# Designing a minibinder for a nuclear transport factor 2 family protein

The surface that the binder covers is made of a helix, a neighbouring strand and the loops beside them. It belongs to a nuclear transport factor 2 family protein from Micrococcales, and the sequence shown may be just one domain.

Target: MTTTRTPEEVFAHHGQTLGGEDLEGIISDYADDAILIVQGKVYRGKDGARQVFIQLLSDVPQAQWELETVFADDVLYLGWKATGGGRKVENGVDTFIFADGMIRVQTVVYTVQPA

Starting binder: MKKKKNKKLYAFVIRLENESGRTKYALRNIEGKDEKEAKKKLRKLFKKAQEEEGIKLFIESEQQIN

This is the structural model for those sequences.
Amino acid sequence: MTTTRTPEEVFAHHGQTLGGEDLEGIISDYADDAILIVQGKVYRGKDGARQVFIQLLSDVPQAQWELETVFADDVLYLGWKATGGGRKVENGVDTFIFADGMIRVQTVVYTVQPA
Amino acid sequence: MKKKKNKKLYAFVIRLENESGRTKYALRNIEGKDEKEAKKKLRKLFKKAQEEEGIKLFIESEQQIN
Repeated sequence: MTTTRTPEEVFAHHGQTLGGEDLEGIISDYADDAILIVQGKVYRGKDGARQVFIQLLSDVPQAQWELETVFADDVLYLGWKATGGGRKVENGVDTFIFADGMIRVQTVVYTVQPA
Repeated sequence: MKKKKNKKLYAFVIRLENESGRTKYALRNIEGKDEKEAKKKLRKLFKKAQEEEGIKLFIESEQQIN
């Protein structure tokens, strides 16, 4: 049997589902006990991830994304930009911690601007 | 309500590599009649970067999403 996905494999799936706005696919990468901290607020589990991504996809709908990644073991530093729906983000920064082929912790900071 | 269209929508994950080996990724949704047309449009979007900045473009994944 194929073993647990690597962090790189999980993030590749995350990017694919994010770009396609596949909310269920996005959420499928989150652990049941995941912790997301977005703009200083805490969201938990798959339900928390759903709330986060409903908001993000509403902030920049049908976005074009640019991503820069730095992986170190089970940690990912992500810098990102998005443009969609007449809005843009130029300063997105996330940190991910992966465990057991899933996203276990994610922090997110971004500012939405007119495009 | 929803009708079948003769255009397909492709979600691409693209790796862009400069001459020093630094990489960035881009996510782009491109419409085309088929995969070939969508890829042609995608490469056109990055033609200037490839020609003027020496950027190499690699398609890491693609998925029809409609």

All structures and binding effects here are computed, not measured, and may be mistaken.

The target's helix contributes F11, A12, G15, Q16, L18, G19 and G20. Its strand contributes Q64 through T69 and F71, and its loops add E21, Q62 and A63. The binder has 66 residues and begins without a reliable modelled position on the target. Each trial mutates the best binder so far, called the incumbent, and is compared with it.

## The binder's first and second strands

What does A11→S do in the binder's first strand? It makes predicted binding stronger. The design now settles into a definite pose, with S11 hydrogen bonding to the backbone of target G19 and G20. Glycines leave their backbone accessible, so the added hydroxyl may help locate the binder. This variant becomes the incumbent.

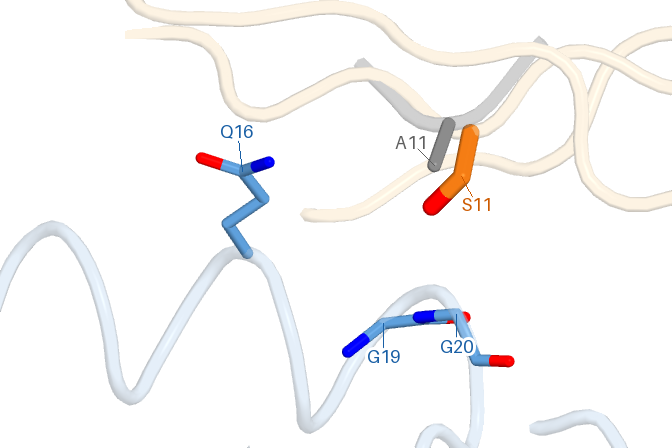
A11→S is shown near target Q16, G19 and G20, with the old side chain gray, the new one orange and target residues blue. Throughout, dashed lines are the polar contacts of just the one model drawn; the discussion ignores those that don't recur across predictions.

How do A26→I and L27→T fare together in the second strand? Predicted binding is far weaker, and the pose becomes uncertain. Binder A26 only grazes target W65 and E66, but L27 rests against G15, G19, W65 and L67 and shares a backbone hydrogen bond with W65. Smaller, polar threonine may suit that greasy patch poorly, though the added bulk at 26 could also be responsible.

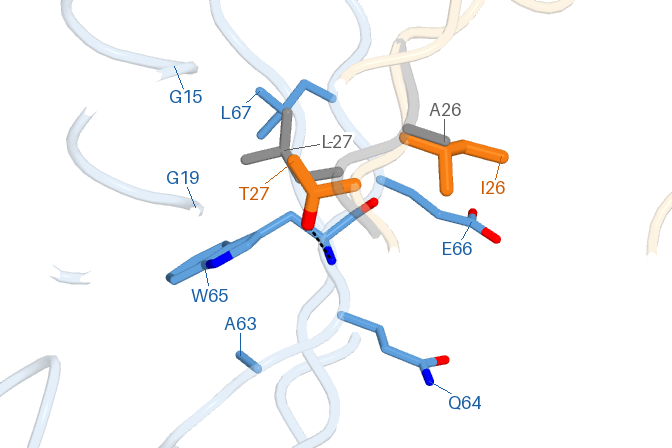
L27→T and A26→I are shown with target G15, G19 and A63 through L67.

Does K24→Y, earlier in that strand, make a difference? Predicted binding is about the same, so the incumbent stays. Tyrosine lies against target E68 as lysine does, but cannot form lysine's salt bridge to it. That charge pair appears dispensable.

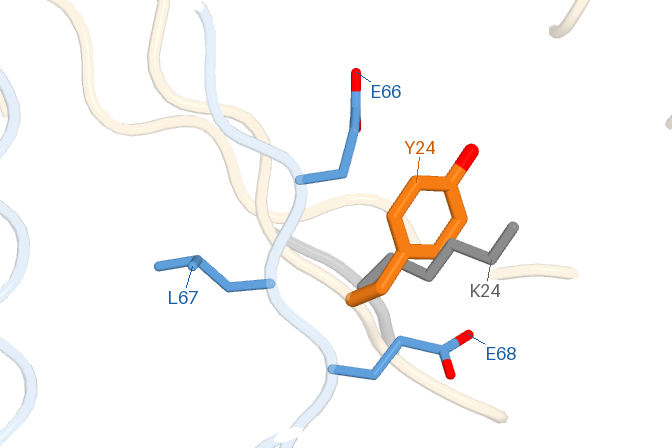
K24→Y is shown beside target E66, L67 and E68.

What about R28→F, further along? The prediction is for much weaker binding, with no dependable pose. Binder R28 touches target Q64, hydrogen bonds to the backbone of W65 and forms a salt bridge with E66. Phenylalanine's ring can make neither polar interaction, which probably explains the loss.

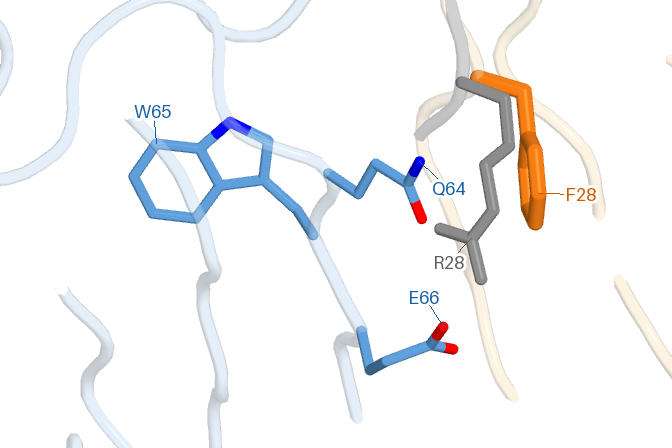
R28→F, laid onto the earlier design's pose, is shown with target Q64, W65 and E66.

What happens when Y25→F in the second strand accompanies S61→E in the third? Predicted binding becomes far weaker, and the binder again has no settled placement. In the incumbent, Y25 shares a backbone hydrogen bond with target L67, while S61 just brushes Q16. Phenylalanine has the same backbone as tyrosine, so these contacts do not explain the loss, and either mutation could be the cause.

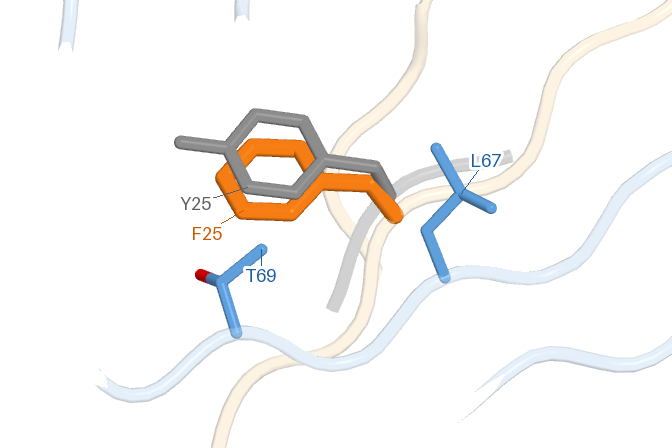
Y25→F is shown near target L67 and T69.

How does the second strand respond to K24→R with L27→I? Predicted binding is stronger. Binder R24 still touches target E68 but forms its salt bridge with E66. I27 gives up the contact with G19 while keeping G15, W65, L67 and the backbone bond to W65. Elsewhere, binder S11 loses its bond to G20, and V13 its contact with Q16. Both mutations preserve their position's chemistry and may refine the fit, though neither can be credited alone. Both are carried forward.

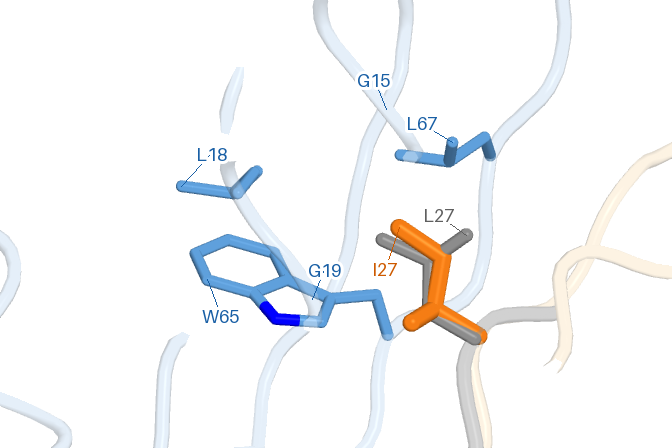
L27→I is shown among target G15, L18, G19, W65 and L67.

## Along the target's strand and its neighbouring loops

What follows from N29→R in the binder's second strand? The result is stronger predicted binding. Arginine keeps asparagine's hydrogen bond to the backbone of target G19, adds packing against Q62, and bonds to Q64 through its own backbone. Binder S11 also comes to rest on G19, while R28 loses a hydrogen bond to Q64. The longer side chain seems to help link the target's helix and loop, and R29 joins the incumbent.

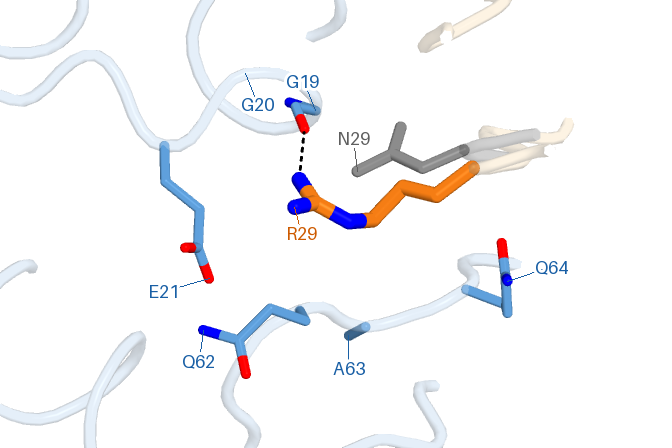
N29→R is shown with target G19, G20, E21, Q62, A63 and Q64.

Where do A26→V and R28→L lead? They lead to far weaker predicted binding. Valine, like alanine, only skims the target's strand. Leucine keeps the contact with target Q64 but loses arginine's bonds to W65 and E66. Binder R29 gains a salt bridge with E21 while losing its bond to Q64. The phenylalanine trial makes position 28 the likelier culprit, although valine is not cleared.

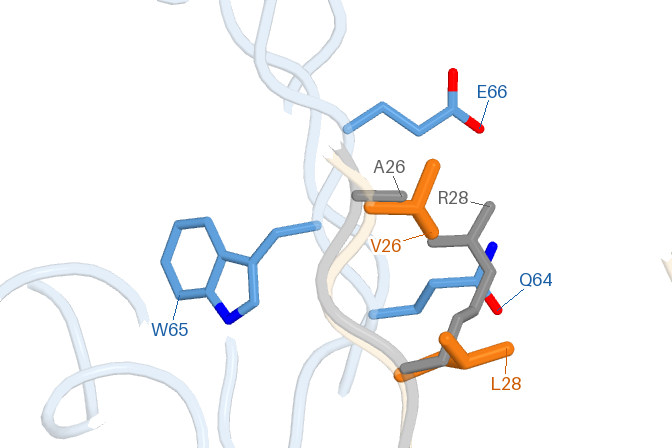
R28→L and A26→V are shown beside target Q64, W65 and E66.

What is the effect of R24→S together with I65→L in a loop near the binder's end? Binding is predicted to be stronger, and both mutations are kept. By this stage binder R24 only packs against target E68, as serine also does, and L65 lies on G20 just as isoleucine does. The gains appear elsewhere: binder Y25 reaches F11 and I27 reaches L18, though S11 slips off G19. The pair may let the second strand sit closer to the target's helix.

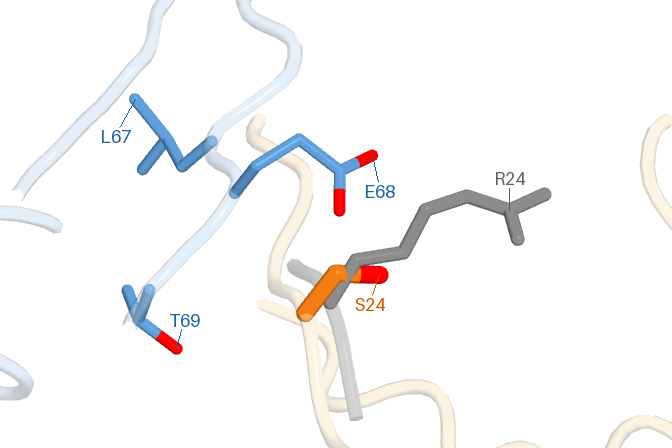
R24→S is shown near target L67, E68 and T69.

How does R28→Q compare with the incumbent? Its predicted binding is weaker. Glutamine is polar, but shorter than arginine and uncharged. It makes only glancing contact with target Q64 and W65, losing both the hydrogen bond to W65 and the salt bridge with E66. Polarity alone appears insufficient here.

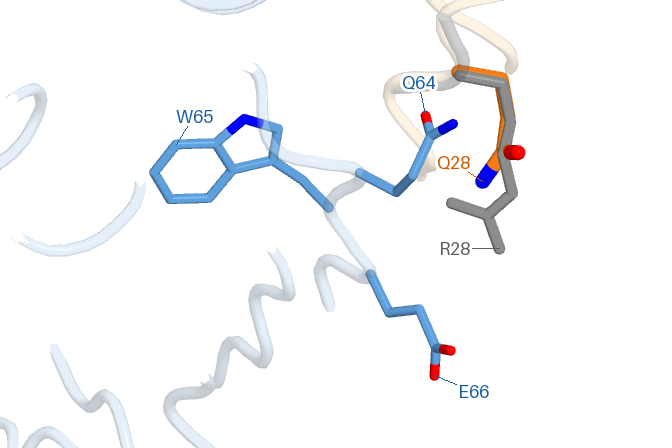
R28→Q is shown with target Q64, W65 and E66.

## The binder's helix and its surroundings

What comes of K47→R in the binder's helix and Q64→R in its third strand? Predicted binding is essentially unchanged, and neither is kept. Neither binder position holds a steady target contact before or after, so the arginines seem to have no partner to engage.

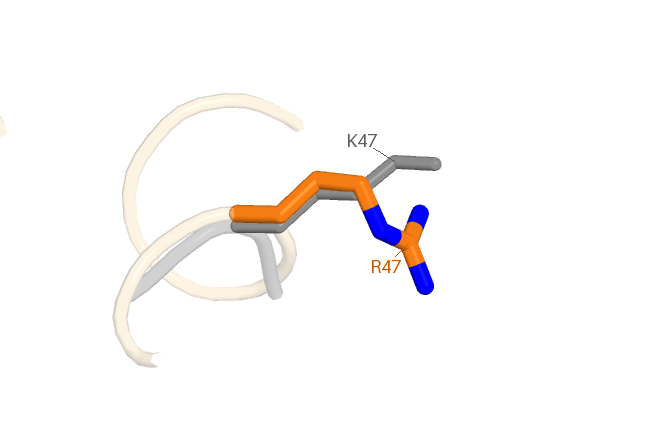
K47→R is shown, with no target residue close enough to draw.

And E37→D with L45→E, both in the binder's helix? Here predicted binding is stronger, and both enter the incumbent. Neither position touches the target steadily in either design, so contacts do not explain the gain. An effect on the binder's own fold or overall charge is possible.

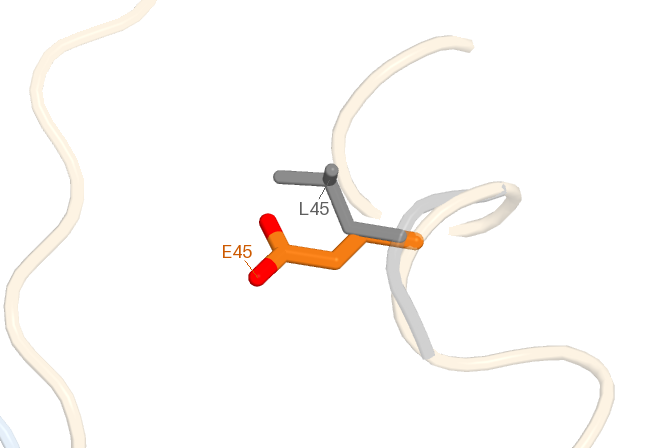
L45→E is shown, with no target residue near enough to appear.

What do N6→D in a binder loop and K40→R in the helix change? They leave predicted binding about where it is, and the incumbent stands. One adds a negative charge and the other preserves a positive one, but neither position has a lasting target contact before or after.

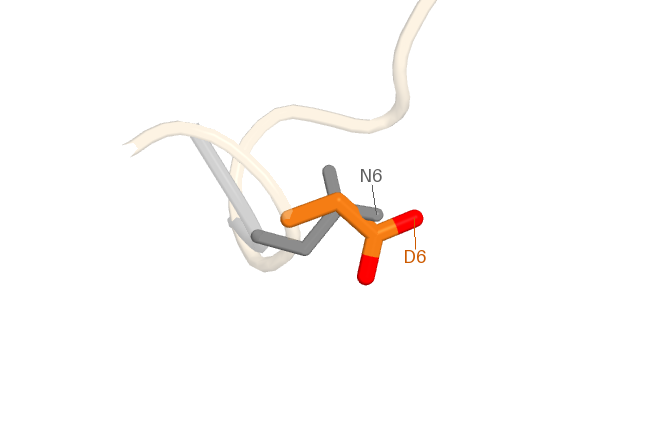
N6→D is shown, with no target residue in drawing range.

## The binder's strands and the residues around them

How does R28→H fare in the second strand? Predicted binding comes out weaker. Histidine hydrogen bonds to target E66, but the salt bridge and the bond to W65's backbone are gone. Binder R29 gains a salt bridge with E21, while L65 leaves G20. Short and mostly neutral, histidine appears to do only part of arginine's job.

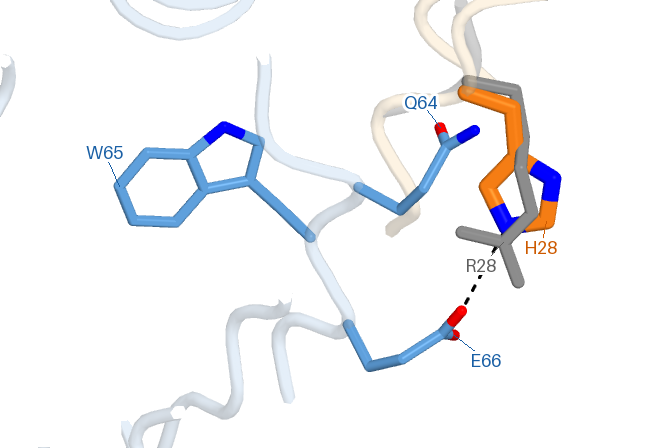
R28→H is shown beside target Q64, W65 and E66.

What does Y25→N do in the same strand? It gives weaker predicted binding. Asparagine keeps the backbone bond and packing with target L67 but loses tyrosine's contacts with F11 and T69. Binder R28 gains contact with Q64, yet T23 loses its backbone bond to T69, I27 leaves L18 and S61 leaves Q16. The large ring probably helps seat this whole stretch.

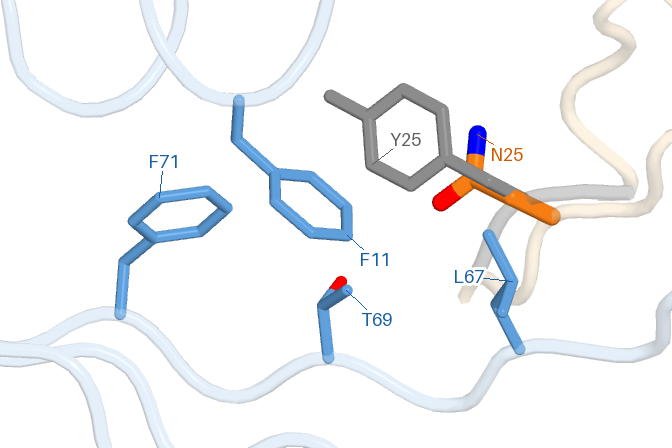
Y25→N is shown with target F11, L67, T69 and F71.

What happens with V13→H in the first strand and Q63→V in the third? Predicted binding is much weaker. Binder V13 lies on target G15 and Q16, whereas histidine contacts G15 and A12 and hydrogen bonds to A12's backbone. V63 touches Q16 but cannot make glutamine's hydrogen bond to its backbone. Although binder S11 regains contact with G19, T23 loses its bond to T69 and I27 leaves L18. Either extra bulk at 13 or the missing amide at 63 might unsettle the binder.

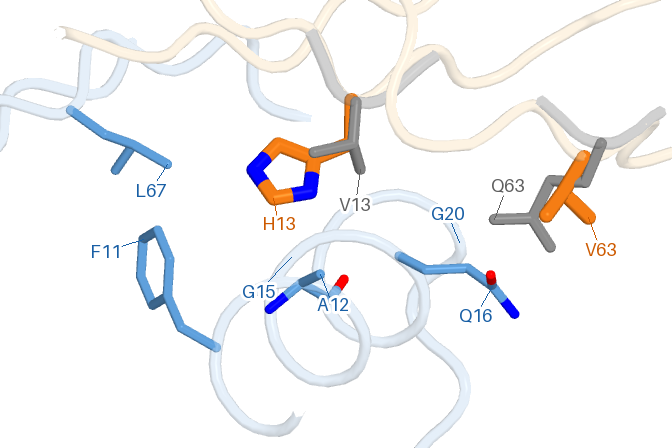
V13→H and Q63→V are shown with target F11, A12, G15, Q16, G20 and L67.

Do K33→R in a binder loop and K47→R in the helix alter anything? Predicted binding stays much the same, and neither is adopted. Both preserve a positive charge at positions that have no steady target contact with either side chain.

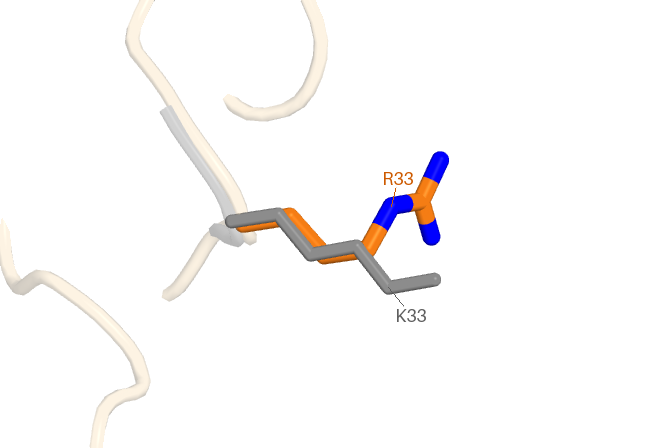
K33→R is shown, with no target residue close enough to include.

## What this target wants from a binder

The best design carries A11→S, K24→S (by way of arginine), L27→I, N29→R, E37→D, L45→E and I65→L. Its predicted binding is far stronger than that of the start, and its interface is modelled with confidence.

Final binder: MKKKKNKKLYSFVIRLENESGRTSYAIRRIEGKDEKDAKKKLRKEFKKAQEEEGIKLFIESEQQLN

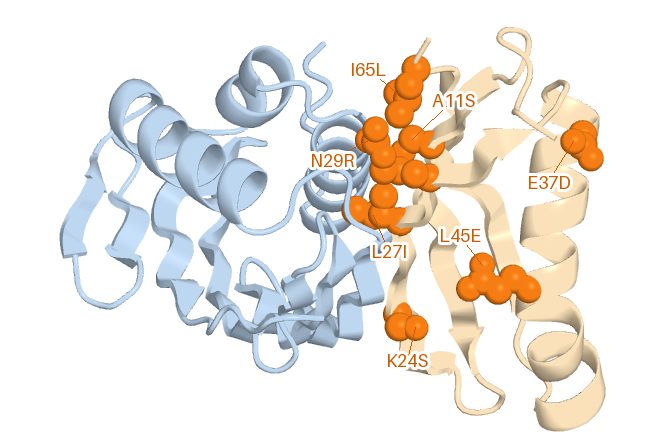
The final complex is shown with the target pale blue, the binder pale orange and side chains that differ from the start as orange spheres.

The predictions favor a binder strand running along the target's strand, with backbone hydrogen bonds from binder T23, Y25, I27 and R29 to target T69, L67, W65 and Q64, respectively. They favor tyrosine at 25, reaching F11, L67 and T69, and a hydrophobic side chain such as isoleucine at 27, against G15, L18, W65 and L67. Arginine is preferred at 28, for E66 and the backbone of W65, and at 29, for Q62 and the backbone of G19. Position 24 accepts varied side chains and needs no charge.

On the target's helix, the favored design places V13 on G15 and Q16, S61 and Q63 at Q16, and L65 on G20. Serine at 11 helps establish the modelled pose, although its contacts do not persist.

The predictions argue against replacing binder R28 with hydrophobic or shorter polar residues, and against shrinking Y25 to asparagine. The pairs A26→I with L27→T, Y25→F with S61→E, and V13→H with Q63→V are also disfavored, though the effect of each member remains uncertain.